# Fitting a minibinder to a sugar transporter subunit

Let's begin with the surface our binder covers. The target is PTS sugar transporter subunit IIA from Lactobacillus, and the site combines helices, loops and a little strand, with aromatic and aliphatic side chains lying among polar and charged ones.

Here is the target: MAKFTKNDIQLKVEASDCFDAIQKSADLLIASNAITENYVKEIFATYKKFGPYFVIAPGIALAHSRPSKSVRHKAISLITLKSPINFGNKENDPVFIVCVIASTNGNDHIALLKQLGQFLGIRNNIEFLKRAEGQKDVCKIVTLLNKKWEE

And here is our 64-residue starting binder: DELEEIVFELKRRLGRDSGDPDKFRKALRVLYELARSKPHSPSFLRAFAKLLIAELKMDKEERR

Backbone model:
């Protein structure tokens, strides 16, 4: 499982389009040395080839590529958008939660998806994210994301 | 109940076309673990299953 810090989360981000939103979420992981810019290029290539498959639920995008050598260590970033953005998924647009998931292998990839799913699968967490701003809310999100779920 | 419907739909959509049986098995394990971690919504479990289906299809295409 990945351990979140406050540096992995940014709230009420302004972004001009879906690519900018993904870049800004990924920039948090570049700043922490979890990924390189090449990983972002891989995400964009996958998105262009297969479409917005990672827009999985109303308002939620889990941007990722396959496990990659452009990932130094497993990591997740989460941003919320000040103004929701269309990613081209007619069922789930517009998006206001943009996560980037980075992994070095398939087992970590699945584990990171599970970690995010346990948090985002709770309706009250989604409602909280809609209104969240400021560092106190970032701290709450970090706590919830690092929570070890009972076996 | 809802999990059983989601798993059935996942198997139906991927049965002949999964491409990677080990990744399919791991995906089912994650779905069962998410269903046990409360609270969850049936619509989110379906959305997560759709993501896993898409990833399995991308793995199959890249092996071509």
């Amino acid at each position: 499982m990945a351990k979140f810090t406050k540096n992995d989360i940014q709230l009420k981000v302004e972004a001009s389009d879906c690519f900018d939103a993904i870049q800004k979420s990924a920039d948090l992981l570049i700043a922490s040395n979890a990924i390189t810019e090449n990983y972002v290029k891989e995400i964009f290539a996958t998105y262009k080839k297969f479409g917005p498959y990672f827009v999985i639920a109303p308002g939620i995008a889990l941007a990722h590529s396959r496990p990659s050598k452009s990932v130094r260590h497993k990591a997740i970033s989460l941003i919320t958008l000040k103004s929701p953005i269309n990613f081209g998924n007619k069922e789930n647009d517009p998006v206001f939660i943009v996560c980037v998931i980075a992994s070095t292998n398939g087992n970590d990839h699945i584990a990171l998806l599970k970690q995010l799913g346990q948090f985002l699968g709770i309706r009250n967490n989604i409602e909280f994210l809609k209104r969240a701003e400021g560092q106190k809310d970032v701290c709450k999100i970090v706590t919830l994301l690092n929570k070890k779920w009972e076996e | 109940d809802e999990l059983e419907e989601i798993v059935f739909e996942l198997k139906r959509r991927l049965g002949r076309d999964s491409g990677d049986p080990d990744k399919f098995r791991k995906a089912l394990r994650v779905l069962y673990e998410l269903a046990r971690s409360k609270p969850h919504s049936p619509s989110f479990l379906r959305a997560f299953a759709k993501l896993l289906i898409a990833e399995l299809k991308m793995d199959k295409e890249e092996r071509r």

Nobody has measured binding here; every structure and outcome is a computed prediction. The starting binder has no reliable placement on the target, and each variant builds on the best design so far.

## E to D at position 33, L to F at 34, P to R at 39, M to I at 58

With these mutations, interaction with the target is predicted to be strongly favoured. The binder now docks, laying F34 against target K114, G117 and Q118, R39 against target W149, and I58 against target F50, Y53 and R66. Binder D33 finds no lasting partner. Covering nonpolar surface plausibly helps, though we can't credit any single mutation. We keep all four.

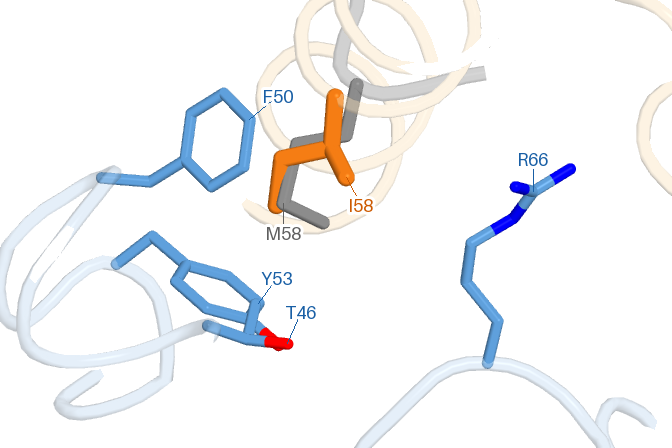
M to I at position 58, with the old side chain gray, the new one orange, and target F50, Y53 and R66 blue. Throughout, dashed lines are the polar contacts of just the one model drawn; the text goes by what most predictions agree on, which may be fewer bonds.

## K to Q at position 23, F to W at 44, E to A at 61, E to L at 62

This variant is predicted to perform on par with the best design so far. The larger ring at binder 44 adds target I56, A57 and L120, while binder 62 gives up a salt bridge to target K49. Gains and losses may cancel, and we keep none of these mutations.

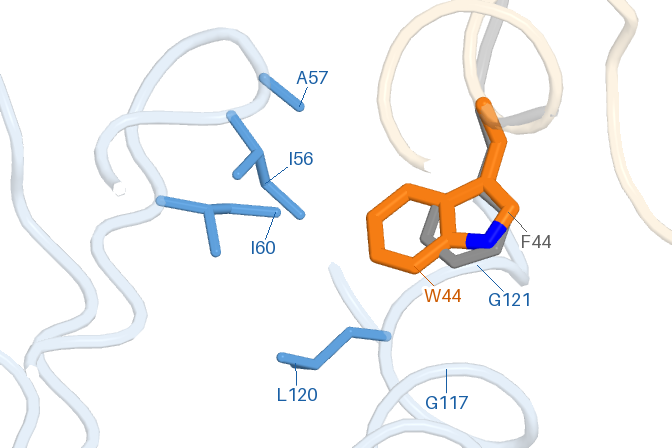
F to W at position 44, beside target I56, A57, G117, L120 and G121.

## A to W at position 54, D to S at 59

Predicted affinity is greatly diminished, and the binder's placement becomes uncertain. Beforehand, binder A54 rests on target Y53, and binder D59 forms a salt bridge with target R66. Tryptophan may be too bulky, and serine cannot supply the charge.

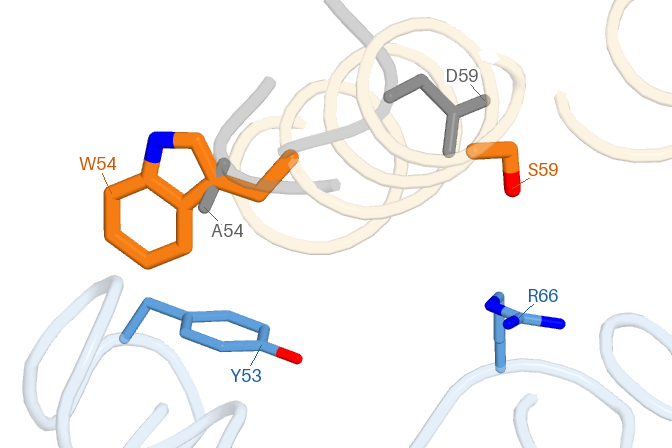
A to W at position 54 and D to S at 59, with target Y53 and R66.

## H to E at position 40, E to R at 55

Here, interaction is expected to be strongly disfavoured, and no convincing complex emerges. In the best design so far, binder H40 hydrogen-bonds to the backbone of target G117, and binder E55 to target H64 and H109. Arginine, long and positive, probably suits those histidines poorly, though position 40 may also contribute.

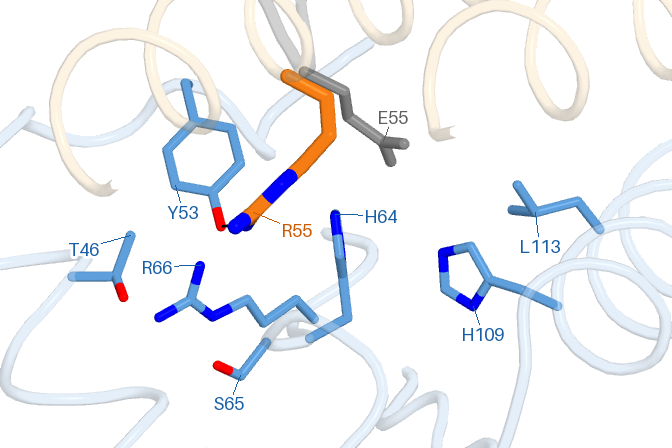
E to R at position 55, near target H64, R66 and H109.

## K to W at position 26, V to D at 30, H to Y at 40, I to L at 58

In the prediction, this variant performs far worse. Docking becomes unreliable after four contact residues change together, including binder K26, which hydrogen-bonds to target N107, and binder V30, which leans on target K114. We can't separate their effects.

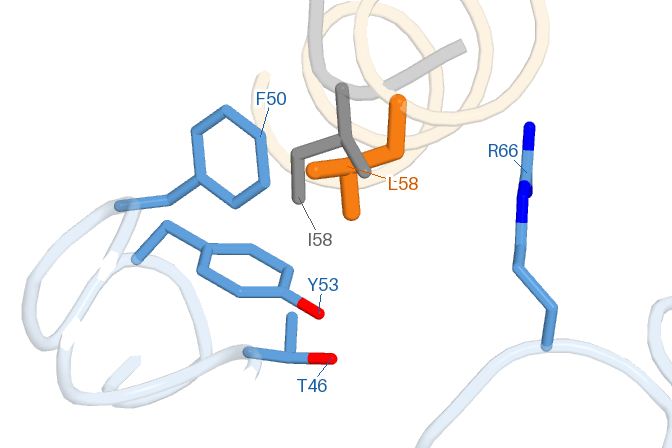
I to L at position 58, with target F50, Y53 and R66.

## F to W at position 48, E to Q at 55

Computed affinity falls sharply. Yet binder W48 still meets target L113, and binder Q55 still hydrogen-bonds to both target histidines; farther away, binder R39 leaves target W149. The missing charge or added bulk could be responsible, but the contacts don't explain so large a drop.

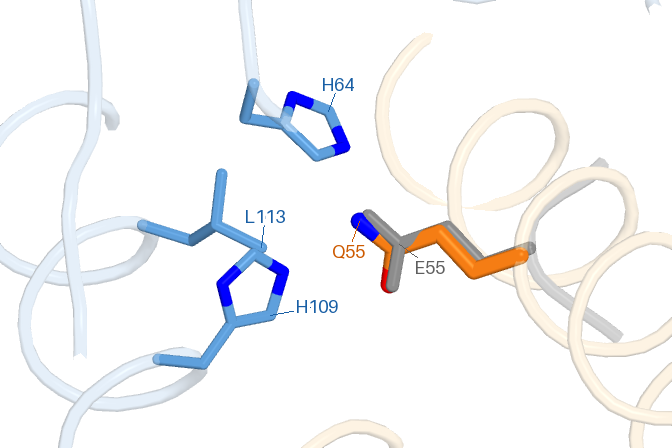
E to Q at position 55, with target H64, H109 and L113.

## A to S at position 27, H to L at 40

Interaction is predicted to be disfavoured. Binder S27 only grazes target I110, where alanine sits snugly, perhaps because a hydroxyl suits that greasy neighbour poorly. Binder 40 gains target W149 but loses its hydrogen bond to target G117. New contacts elsewhere, including a salt bridge from binder D33 to target K114, don't compensate.

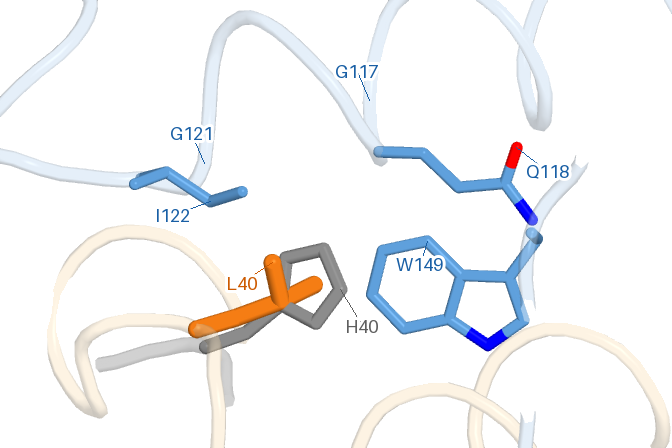
H to L at position 40, near target G117, G121 and W149.

## H to V at position 40, E to A at 62

This variant is modelled as performing better than the best design so far, so we carry both mutations forward. The hydrogen bond to target G117 and salt bridge to target K49 disappear. In exchange, binder S41 forms a backbone-to-backbone hydrogen bond with target G121, and binder F44 reaches target I56 and L120. Compact valine may let the loop settle closer, though we haven't seen it alone.

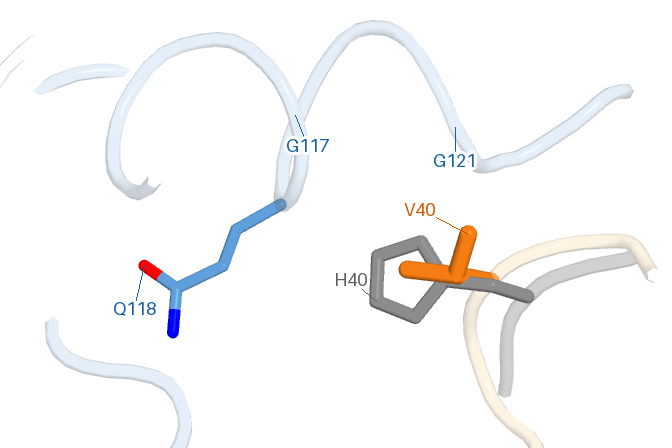
H to V at position 40, with target G117, Q118 and G121.

## F to T at position 44, A to V at 47, F to L at 48, E to P at 55

Predicted affinity drops steeply, leaving no dependable binding arrangement. Threonine removes the ring covering target I56, G117, L120 and G121. Proline removes the partner of the target histidines and may kink the binder's third helix. Either could plausibly do the damage.

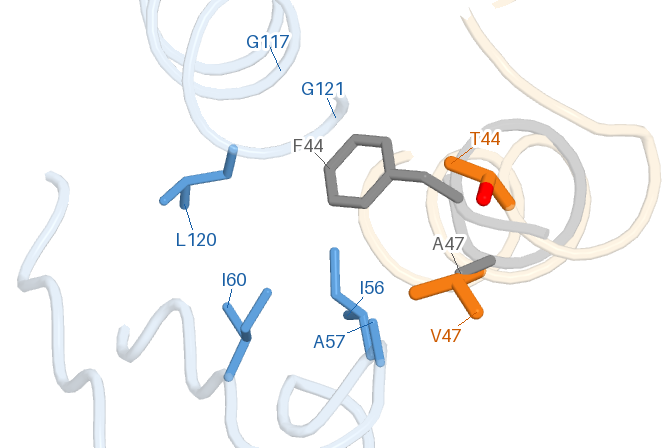
F to T at position 44 and A to V at 47, overlaid on the earlier design's pose, near target I56, G117 and L120.

## F to L at position 48, D to E at 59

Under this variant, interaction is expected to be favoured, and both mutations stay. Binder 48 retains target L113, and binder L51 gains target H64. Binder 59 loses its salt bridge and merely brushes target R66, from which binder I58 and A62 also withdraw. The smaller leucine may help the helix seat itself, and that salt bridge appears dispensable.

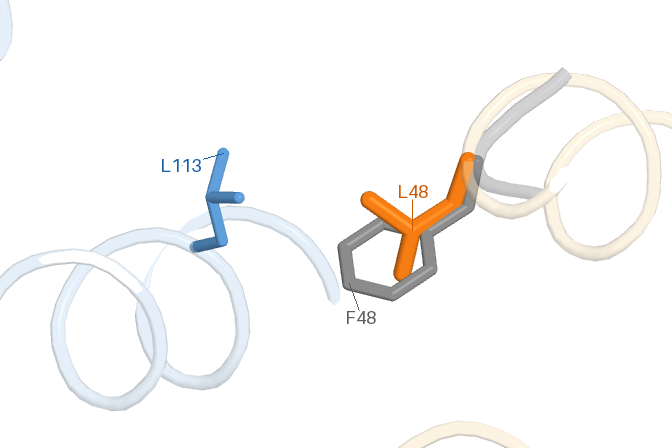
F to L at position 48, beside target L113.

## S to D at position 41, L to F at 51

Against the target, this variant is predicted to perform worse. Binder D41 adds a salt bridge to target R123, and binder F51 adds target F54. However, binder K26, A47 and L48 lose target A111, I56 and L113, respectively. The bigger ring may prop its neighbours away from the surface.

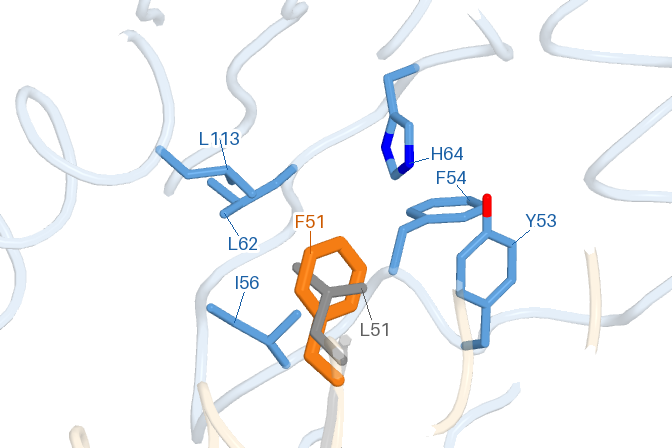
L to F at position 51, among target Y53, F54, I56, H64 and L113.

## D to E at position 22, L to I at 52, A to T at 54, I to E at 58

Modelled affinity is much diminished. The mutated positions keep their partners, but binder L51 loses target L113 and binder E61 loses target F50. Notice the chemistry: glutamate now faces target F50 and Y53, and threonine also faces Y53. Those rings probably prefer nonpolar company.

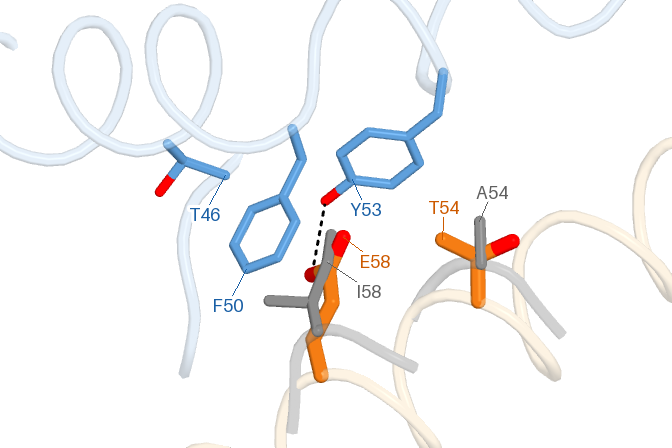
I to E at position 58 and A to T at 54, with target T46, F50 and Y53.

## R to K at position 16, S to P at 18, S to D at 41, A to P at 54

Interaction is computed to be heavily disfavoured, and the binder no longer docks consistently. Binder R16 and S18 have no stable target contacts to lose. One suspect is proline at binder 54, which could distort the helix facing target Y53.

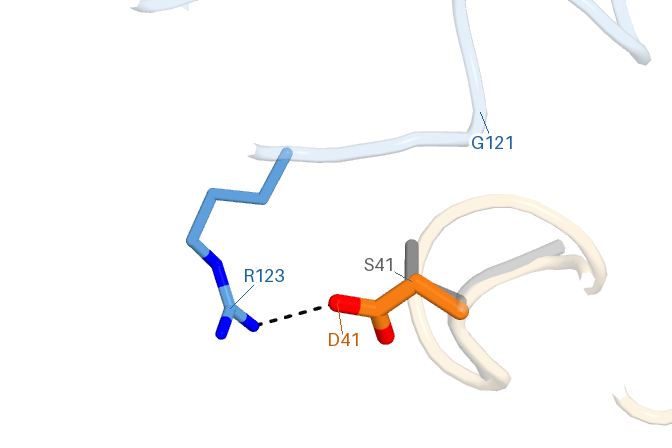
S to D at position 41, with target G121 and R123.

## K to M at position 23, A to R at 47

This variant is expected to perform worse than the best design so far. Binder 23 keeps its partners, while binder R47 extends beyond target I56 to A57 and P58 and hydrogen-bonds to target N92. But binder L48 and L51 both lose target L113, suggesting that accommodating arginine loosens the central packing.

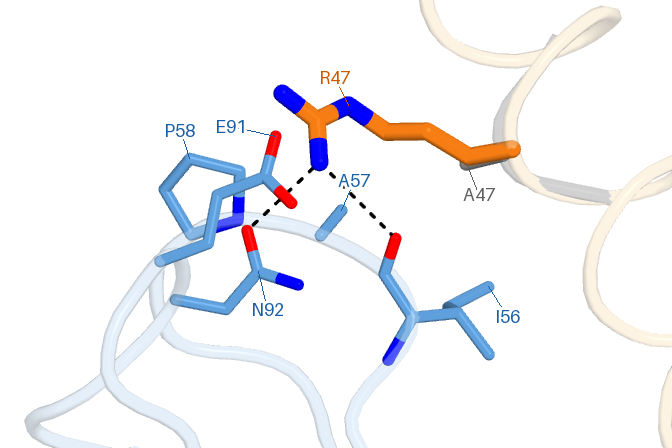
A to R at position 47, near target I56, A57, P58 and N92.

## D to N at position 20, K to Y at 26, R to H at 39, E to L at 61

Predicted affinity is far lower. Binder K26 spans target N107, I110 and A111, whereas tyrosine reaches only I110, and binder S37 and V40 lose target W149. Flexible lysine may follow the target helix better than a rigid ring, though the other mutations could matter too.

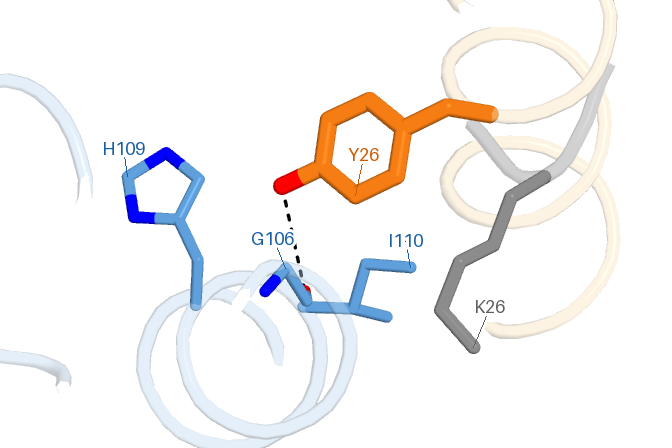
K to Y at position 26, with the old binder overlaid on the new pose, near target G106, H109 and I110.

## L to F at position 48, L to F at 51

With this pair, interaction is predicted to be strongly disfavoured. Both rings keep the leucines' partners, but binder K26 loses target I110 and A111, and binder A47 shifts from target I56 to A57. Again, central bulk seems to displace contacts elsewhere.

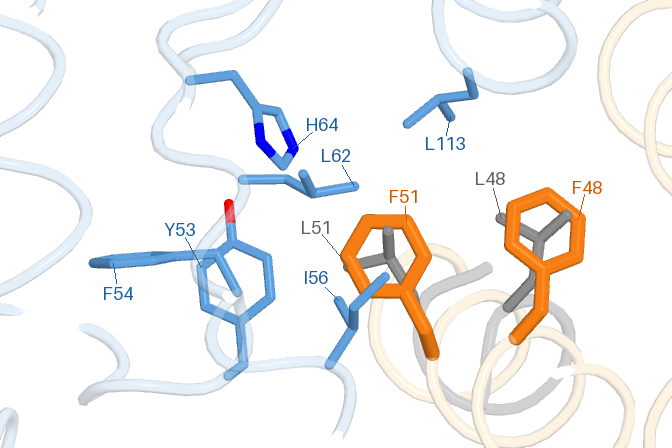
L to F at positions 48 and 51, among target Y53, I56, H64 and L113.

## What this target wants from a binder

The best design overall is the variant that introduces L48 and E59, while inheriting D33, F34, R39, V40, I58 and A62. It is predicted to bind far better than the start, with a confidently modelled interface.

Here is its sequence: DELEEIVFELKRRLGRDSGDPDKFRKALRVLYDFARSKRVSPSFLRALAKLLIAELKIEKEARR

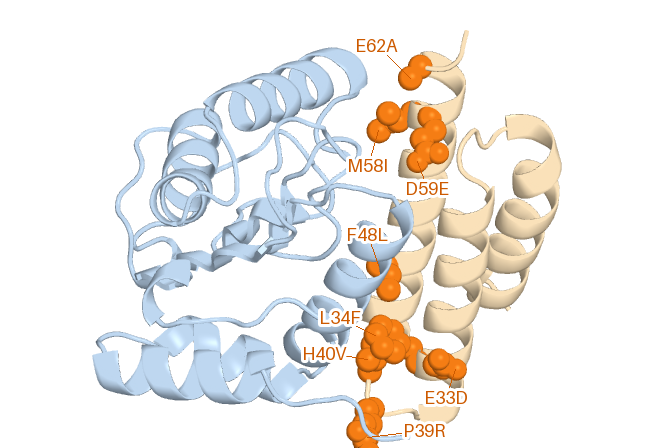
The whole final complex, with the target pale blue, the binder pale orange, and side chains that differ from the start as orange spheres.

Because mutations always arrive in groups, our lessons about individual positions are inferences. The predictions favour a mostly nonpolar face on the binder's third helix: an aromatic ring at 44 over target G117 and G121, leucines at 48 and 51 against target L113, and isoleucine at 58 against target F50 and Y53. Small alanines at binder 47 and 54 fit against target I56 and Y53. Within that face, they favour glutamate at binder 55, paired with target H64 and H109; every variant replacing it fares far worse.

Along the binder's second helix, they favour K26 and A27 against target I110, with V30 and F34 against target K114. In the following loop, binder R39 and V40 cover target W149, while the backbone of binder S41 bonds to target G121.

The predictions argue against extra bulk at binder 47, 48, 51 and 54, polar side chains facing target F50 and Y53 from binder 54 and 58, and proline within the third helix. They also suggest that a new polar bond at the rim is a poor trade for close packing at the centre.